User: The target is the mycobacterial lipoprotein LpqH: MHHKLIAALGAATLAASGAAACSSHHATPAAQDTVRGSGIAVARTNDATVIVDGQQHKVDGQLACTTYETDNEVGIGIGTAPKDVLIAVTLGDKPTVKRVTLQSIIGDYNLFAVYPEHGDNTATATKNGKTYTITGKAWGVNNSGQELTVPFQVTVTCP
The starting minibinder is: SEEERKERFKIYALFYSAFRKLIAEEAKEVDENGNPVYVLGGFRFDRGYLSPEKLFEKFKNSPEFREVVKKSVPEELFEKLEKVLKLLE

Structure prediction before any mutation:
């Protein structure tokens, strides 16, 4: 149904309180995830470089970089579902990688880095000004359950 | 075992893929700061929390979310998710 209720209702509940208050008086079936971003930079297009398995892939769409101060995190989103790259790194000039997802960059694989259950899917980050370079190995599966582990590198400048 | 853990995570990844396809068909939502908000059945996920493991933890811990998933994903996938849930008790 309806996109016209979506942003206005959600936005009204984000008074930046951070408290675990029930934000909806309507009996939604369950608690919403916490929305906690405090600062965002958005570009309608991006010049990010996404290299997966040695091949550059164009990921069209928006770039959004959101600061989550209470979680010591910058969330970087390149593109729009279902084909996108999501990255979480720590704040500061020497970030560490918290997680990476590469959604449908190679076929229908969903690939993940810094995921403890697989041990060798690691990633590192460097930051120069507003430009992040994230390098590592990502593991994942496609819709048929076939596995893939490949190197990747993402270079992205937050607006 | 290591092999059992890897098989479980494959199911999480399949669930994540199905979830990402479902939200691509939904109306776009943003929070008050313009961040993308992923929605399924009234449940809202910000980009910072979205991963296969966190999505499955929500499935594990919320009967209400499990009902949304049951209505939204193929029956075969839902059965796999329930099997994993049983194994984890």
């Amino acid at each position: 149904m309806h996109h016209k209720l979506i942003a206005a209702l959600g936005a009204a509940t984000l008074a930046a309180s951070g408290a675990a208050a029930c934000s909806s008086h309507h009996a939604t079936p369950a608690a919403q995830d916490t929305v906690r971003g405090s600062g965002i930079a958005v570009a309608r297009t991006n010049d990010a470089t996404v290299i997966v398995d040695g091949q550059q892939h164009k990921v069209d769409g928006q770039l959004a970089c959101t600061t989550y101060e209470t979680d010591n995190e910058v969330g970087i989103g390149i593109g729009t579902a279902p084909k996108d790259v999501l990255i979480a790194v720590t704040l500061g000039d020497k970030p560490t990688v918290k997680r990476v997802t590469l959604q449908s960059i190679i076929g229908d694989y969903n690939l993940f880095a810094v995921y403890p259950e697989h041990g060798d899917n690691t990633a590192t980050a460097t930051k120069n000004g507003k430009t992040y370079t994230i390098t590592g190995k990502a593991w994942g599966v496609n819709n048929s359950g076939q596995e893939l582990t490949v190197p990747f590198q993402v270079t992205v400048t937050c607006p | 075992s290591e092999e059992e853990r890897k098989e479980r995570f494959k199911i999480y990844a399949l669930f994540y893929s199905a979830f990402r396809k479902l939200i691509a068909e939904e109306a776009k939502e943003v929070d008050e700061n313009g961040n993308p908000v992923y929605v399924l059945g009234g449940f809202r996920f910000d980009r910072g929390y979205l991963s296969p493991e966190k999505l499955f933890e929500k499935f594990k811990n919320s009967p209400e979310f499990r009902e949304v998933v049951k209505k939204s994903v193929p029956e075969e996938l839902f059965e796999k998710l329930e099997k994993v849930l049983k194994l984890l008790e």
Where do they meet?

Reply: The binder's first helix lies across target F112, Y115 and W139, while a binder loop reaches target A64, L86 and R99. All structures and binding effects here are computed, not measured. Each variant is compared with the template, the best design so far. Changes are always in the binder, and their contact partners belong to the target.

User: Y38 has no steady contact, loop residue D46 grazes Y68 and T34 to R36, and E53 lies against Y115 near E117. Are Y38G, D46L and E53L likely to strengthen binding?

Reply: No, they probably weaken it greatly. No reliable pose emerges. Removing a strand tyrosine and two charges may unsettle the binder itself.

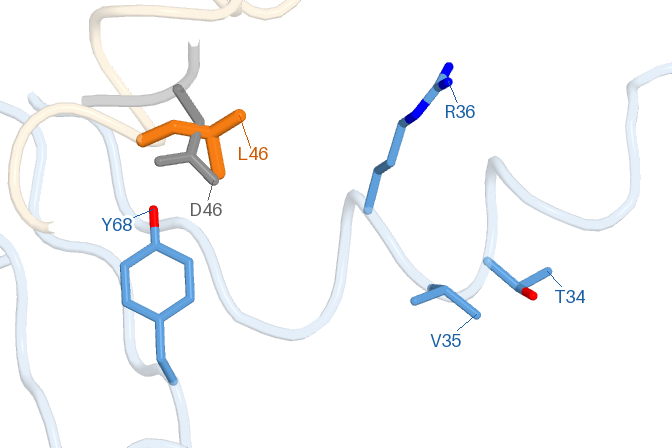
D46L near target R36 and Y68, with the old side chain gray, the new one orange and target residues blue. Throughout, dashed lines are the polar contacts of just the one model drawn; only those that persist from model to model count as bonds in the text.

User: Helix residue R20 pairs with D84 and touches Q103. In the loop, R47 contacts A64, G77 and L86, and G48's backbone hydrogen-bonds to R99. Do R20I, R47Q and G48R represent a predicted improvement?

Reply: Yes, and this becomes the template. In a shifted pose, I20 packs against P82 and Q103, Q47 meets G75, and R48 touches Y68 and forms a salt bridge with D71. Arginine may suit that acidic neighborhood, though the three changes share the credit.

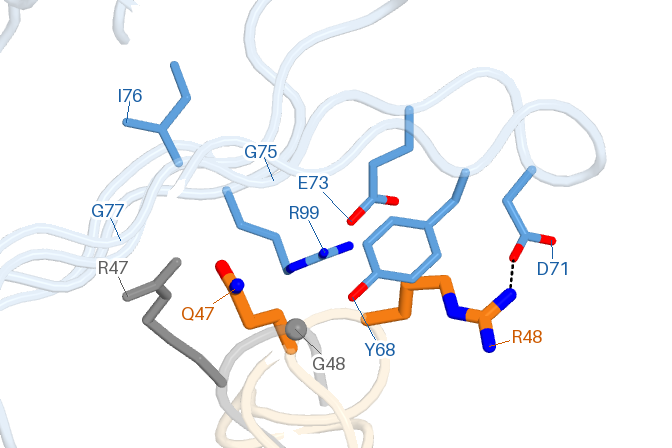
R47Q and G48R near target Y68, D71 and G75.

User: Loop residue Y49 has no steady partner, and P52 in the second helix rests on F112 and Y115. Do Y49K and P52M tend to improve or spoil modelled binding?

Reply: They tend to improve it, and both are kept. K49 lies against Y68 and pairs with D71 and E73, despite nearby R99, while R48 loses its salt bridge. M52 covers the same two rings as proline. Lysine plausibly complements the acids, and flexible methionine may fit the aromatic surface better.

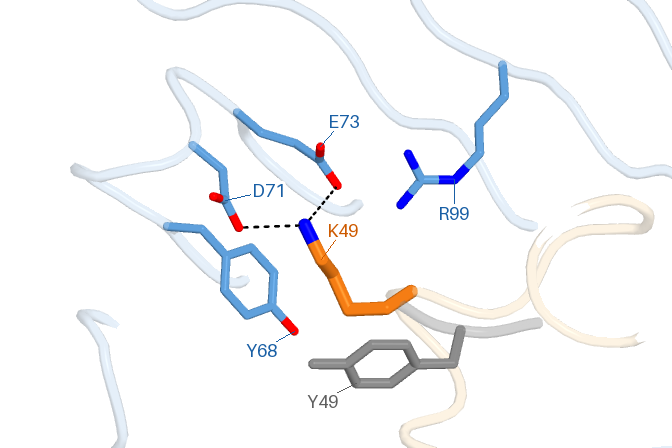
Y49K near target Y68, D71, E73 and R99, with the old binder laid onto the new pose.

User: Loop residue L50 brushes R99, and M52 sits on F112 and Y115. Tell me plainly whether L50F with M52K is predicted to help or harm.

Reply: It harms. F50 makes only glancing contacts. K52 keeps both rings and hydrogen-bonds to V114's backbone, but a charge may be unwelcome on this oily patch.

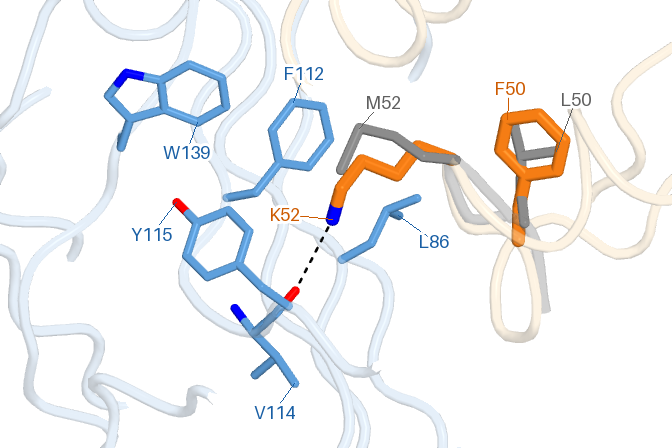
M52K and L50F near target L86, F112, V114 and Y115.

User: Y12 in the first helix has no steady contact, unlike M52 on its two rings. Is Y12L with M52P predicted to be better, worse or the same?

Reply: Worse. L12 finds no partner, and P52 touches F112 but not Y115, suggesting that methionine's reach is useful.

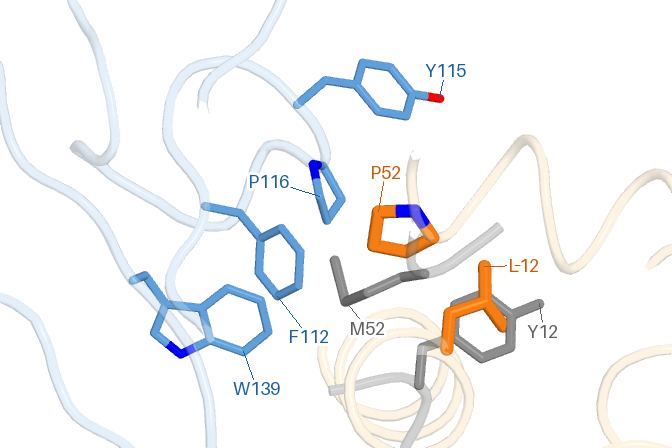
M52P and Y12L near target F112 and Y115.

User: Along the first helix, F9 touches Y115, K10 pairs with E147 beside V141 and G145, and A13 meets F112 and W139. Are F9Y, K10R and A13F likely to strengthen binding?

Reply: No, they probably weaken it severely, leaving no dependable pose. All three enlarge side chains on a closely fitted face, so crowding is plausible, especially at position 13.

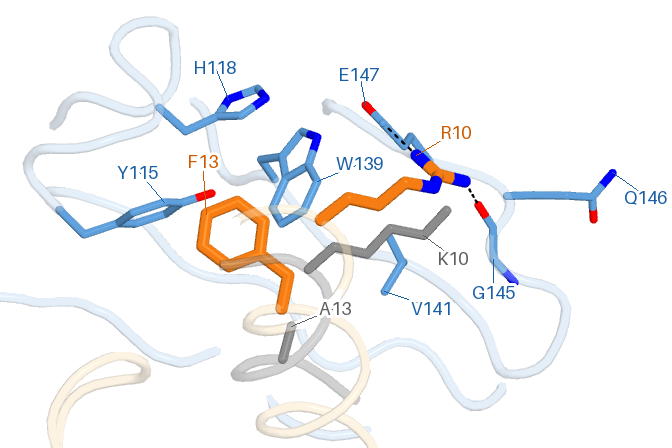
K10R and A13F near target W139, V141 and E147.

User: F9 rests on Y115, while L50 only skims R99. Do F9Q and L50Y represent a predicted improvement?

Reply: No, a large regression. Q9 merely brushes P116 to H118 and W139, and Y50 has no steady contact. Losing the ring against Y115 may be costly, though the changes aren't tested separately.

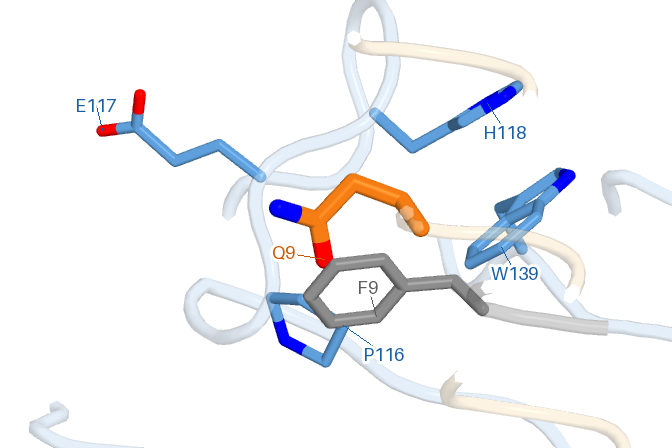
F9Q near target P116, E117, H118 and W139, with the old binder laid onto the new pose.

User: In the first helix, R5 touches E117, K21 grazes N143 and I23 meets A81. Do R5S, K21M and I23M tend to improve or spoil modelled binding?

Reply: They spoil it badly. S5 hardly reaches E117, M21 makes only faint contacts, and M23 loses A81. Removing a positive charge beside E117 may contribute.

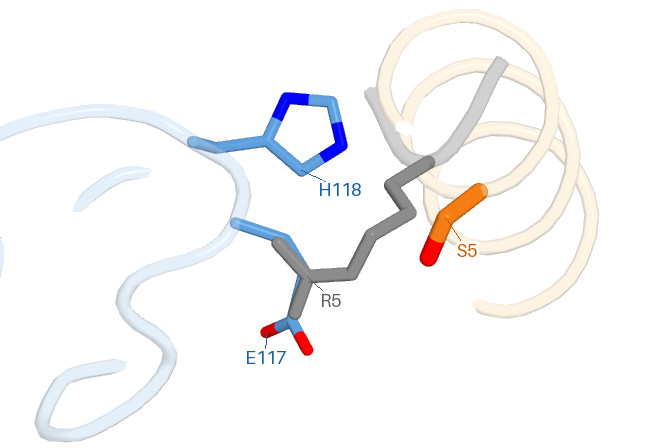
R5S near target E117 and H118.

User: Strand residue G34 skims I40, and M52 covers F112 and Y115. Are G34F and M52Y predicted to help or harm?

Reply: They harm greatly, and no trustworthy pose is found. The binder's backbone may need glycine at 34, or tyrosine may be too bulky at 52.

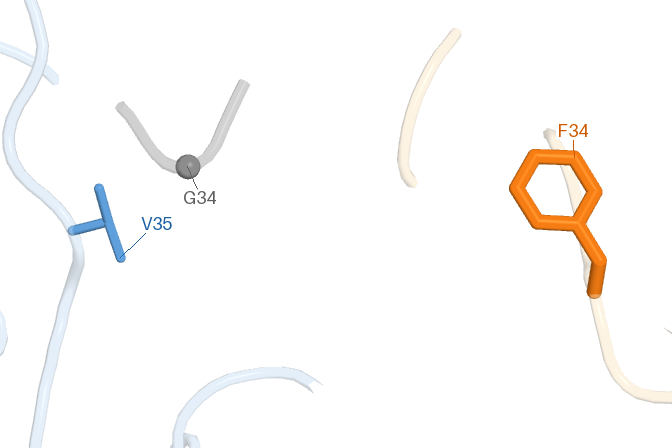
G34F near target V35, with the variant laid onto the earlier design's pose.

User: Strand residue N35 hydrogen-bonds to T66. Q47 now hydrogen-bonds to D84 and G79's backbone and touches L86. Is N35D with Q47L predicted to be better, worse or the same?

Reply: Better, making this the template. Those hydrogen bonds go, D35 rests on A64, and L47 packs against L86. Leucine against leucine may be a better match than polar glutamine, but the pose also shifts and D35 could contribute.

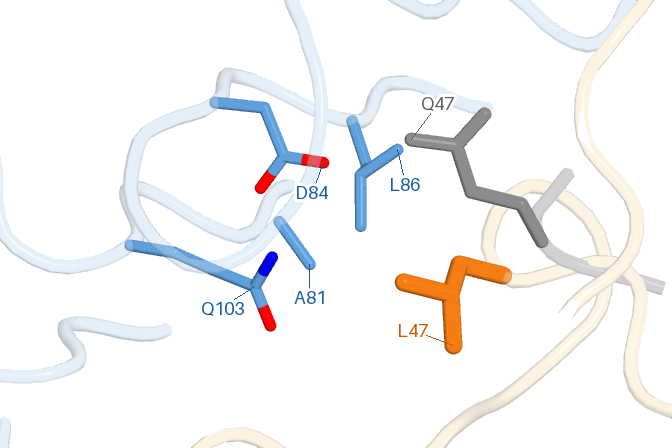
Q47L near target D84 and L86, with the old binder laid onto the new pose.

User: Loop residues E26 and E32 have no steady partners, and D46 now hydrogen-bonds to Y68. Are E26L, E32I and D46T likely to strengthen binding?

Reply: No, they probably weaken it sharply. L26 finds nothing, I32 grazes R36, and T46 loses the hydrogen bond. Binder L47 and Y38 also leave target L86 and A81, so the loop may be displaced.

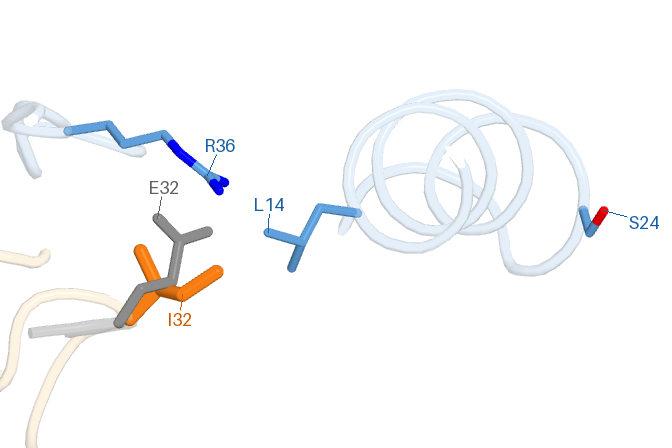
E32I near target L14, S24 and R36.

User: Helix residue L14 packs against V141, and D46 has its bond to Y68. Do L14M and D46N represent a predicted improvement?

Reply: No, a regression. M14 moves to G145, N46 scarcely touches Y68, and binder L47 again leaves L86. Aspartate's charge may make it the better acceptor for the tyrosine hydroxyl.

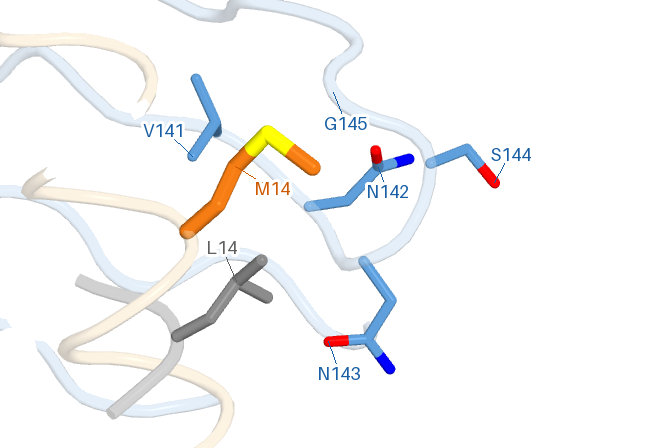
L14M near target V141 and G145.

User: I20 lies against P82 and Q103, while K58 in the second helix has no steady contact. Do I20R and K58L tend to improve or spoil modelled binding?

Reply: They tend to spoil it. R20 regains the D84 salt bridge but loses isoleucine's packing, and L58 only brushes target A12. An exposed ion pair may be worth less than a snug nonpolar fit.

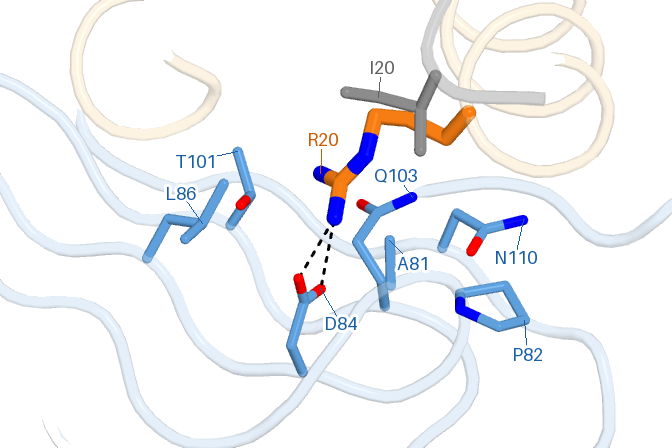
I20R near target P82, D84 and Q103.

User: R48 now lies along A64 and G75 to G77, hydrogen-bonding to T66, Y68 and, through its backbone, R99. M52 still covers F112 and Y115. Are R48M and M52P predicted to help or harm?

Reply: They harm. M48 keeps some packing and the backbone bond but cannot replace arginine's side-chain hydrogen bonds. P52 touches F112 and P116, missing Y115. Either loss could matter.

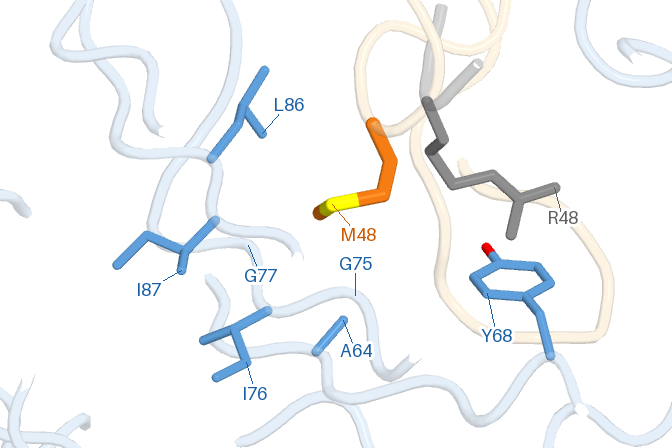
R48M near target Y68, G75, I76 and L86.

User: R48 has that same network, while binder K58 and V68, in the second and third helices, lack steady contacts. Are R48M, K58L and V68I together predicted to be better, worse or the same?

Reply: Worse. L58 and I68 stay clear of the target, and M48 packs along the strand without bonding to T66 or Y68. Both M48 variants lose these bonds and binder L47's contact with L86, suggesting that arginine anchors the loop.

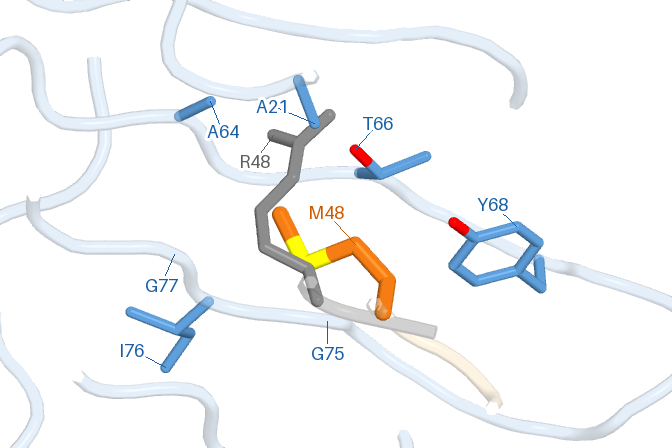
R48M near target T66, Y68 and G75 to G77.

User: Helix residue A13 touches W139, and strand residue F43 has no steady contact. Are A13V and F43Y likely to strengthen binding?

Reply: No, they probably weaken it greatly. V13 touches F112, W139 and V141, Y43 finds no partner, and binder Y16 loses T101. Added contacts don't explain the drop, but valine may wedge the helix out of place.

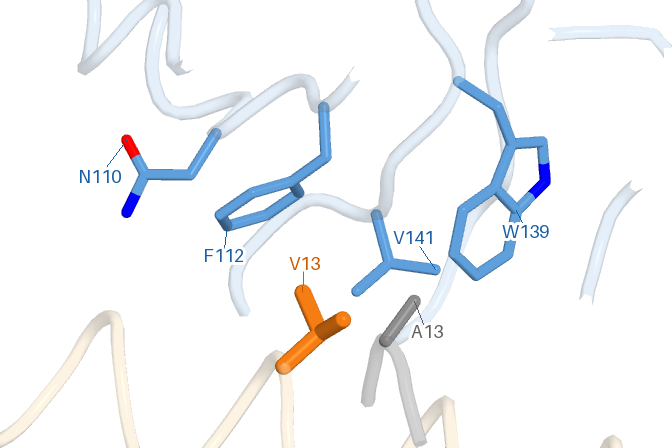
A13V near target F112, W139 and V141.

User: Which design comes out best, and what does this target want?

Reply: The best carries R20I, N35D, R47L, G48R, Y49K and P52M, and is predicted to bind far better than the start, with a confidently modelled interface: SEEERKERFKIYALFYSAFIKLIAEEAKEVDENGDPVYVLGGFRFDLRKLSMEKLFEKFKNSPEFREVVKKSVPEELFEKLEKVLKLLE

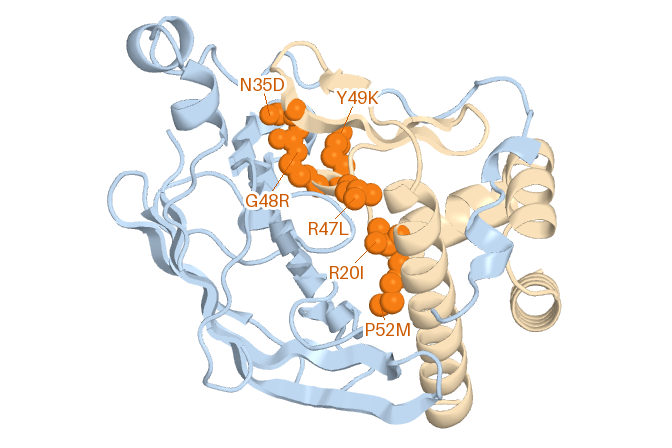
The final complex, with the target pale blue, the binder pale orange and side chains that differ from the start as orange spheres.

Since every variant combines changes, individual preferences are inferences. On the first helix, the predictions favor aromatic F9 against target Y115 and Y16 against F112, small A13 against W139, positive R5 and K10 beside E117 and E147, and nonpolar L14 and I20 against V141 and P82.

In the loop, they favor D46 accepting a hydrogen bond from target Y68, L47 against L86, R48 bonding to T66 and Y68, and K49 pairing with D71. Just beyond, flexible, uncharged M52 suits target F112 and Y115.

They argue against enlarging binder A13 or G34, putting rings at position 50, giving up the hydrogen bonds of D46 or R48, and adding hydrophobic side chains where no target surface meets them.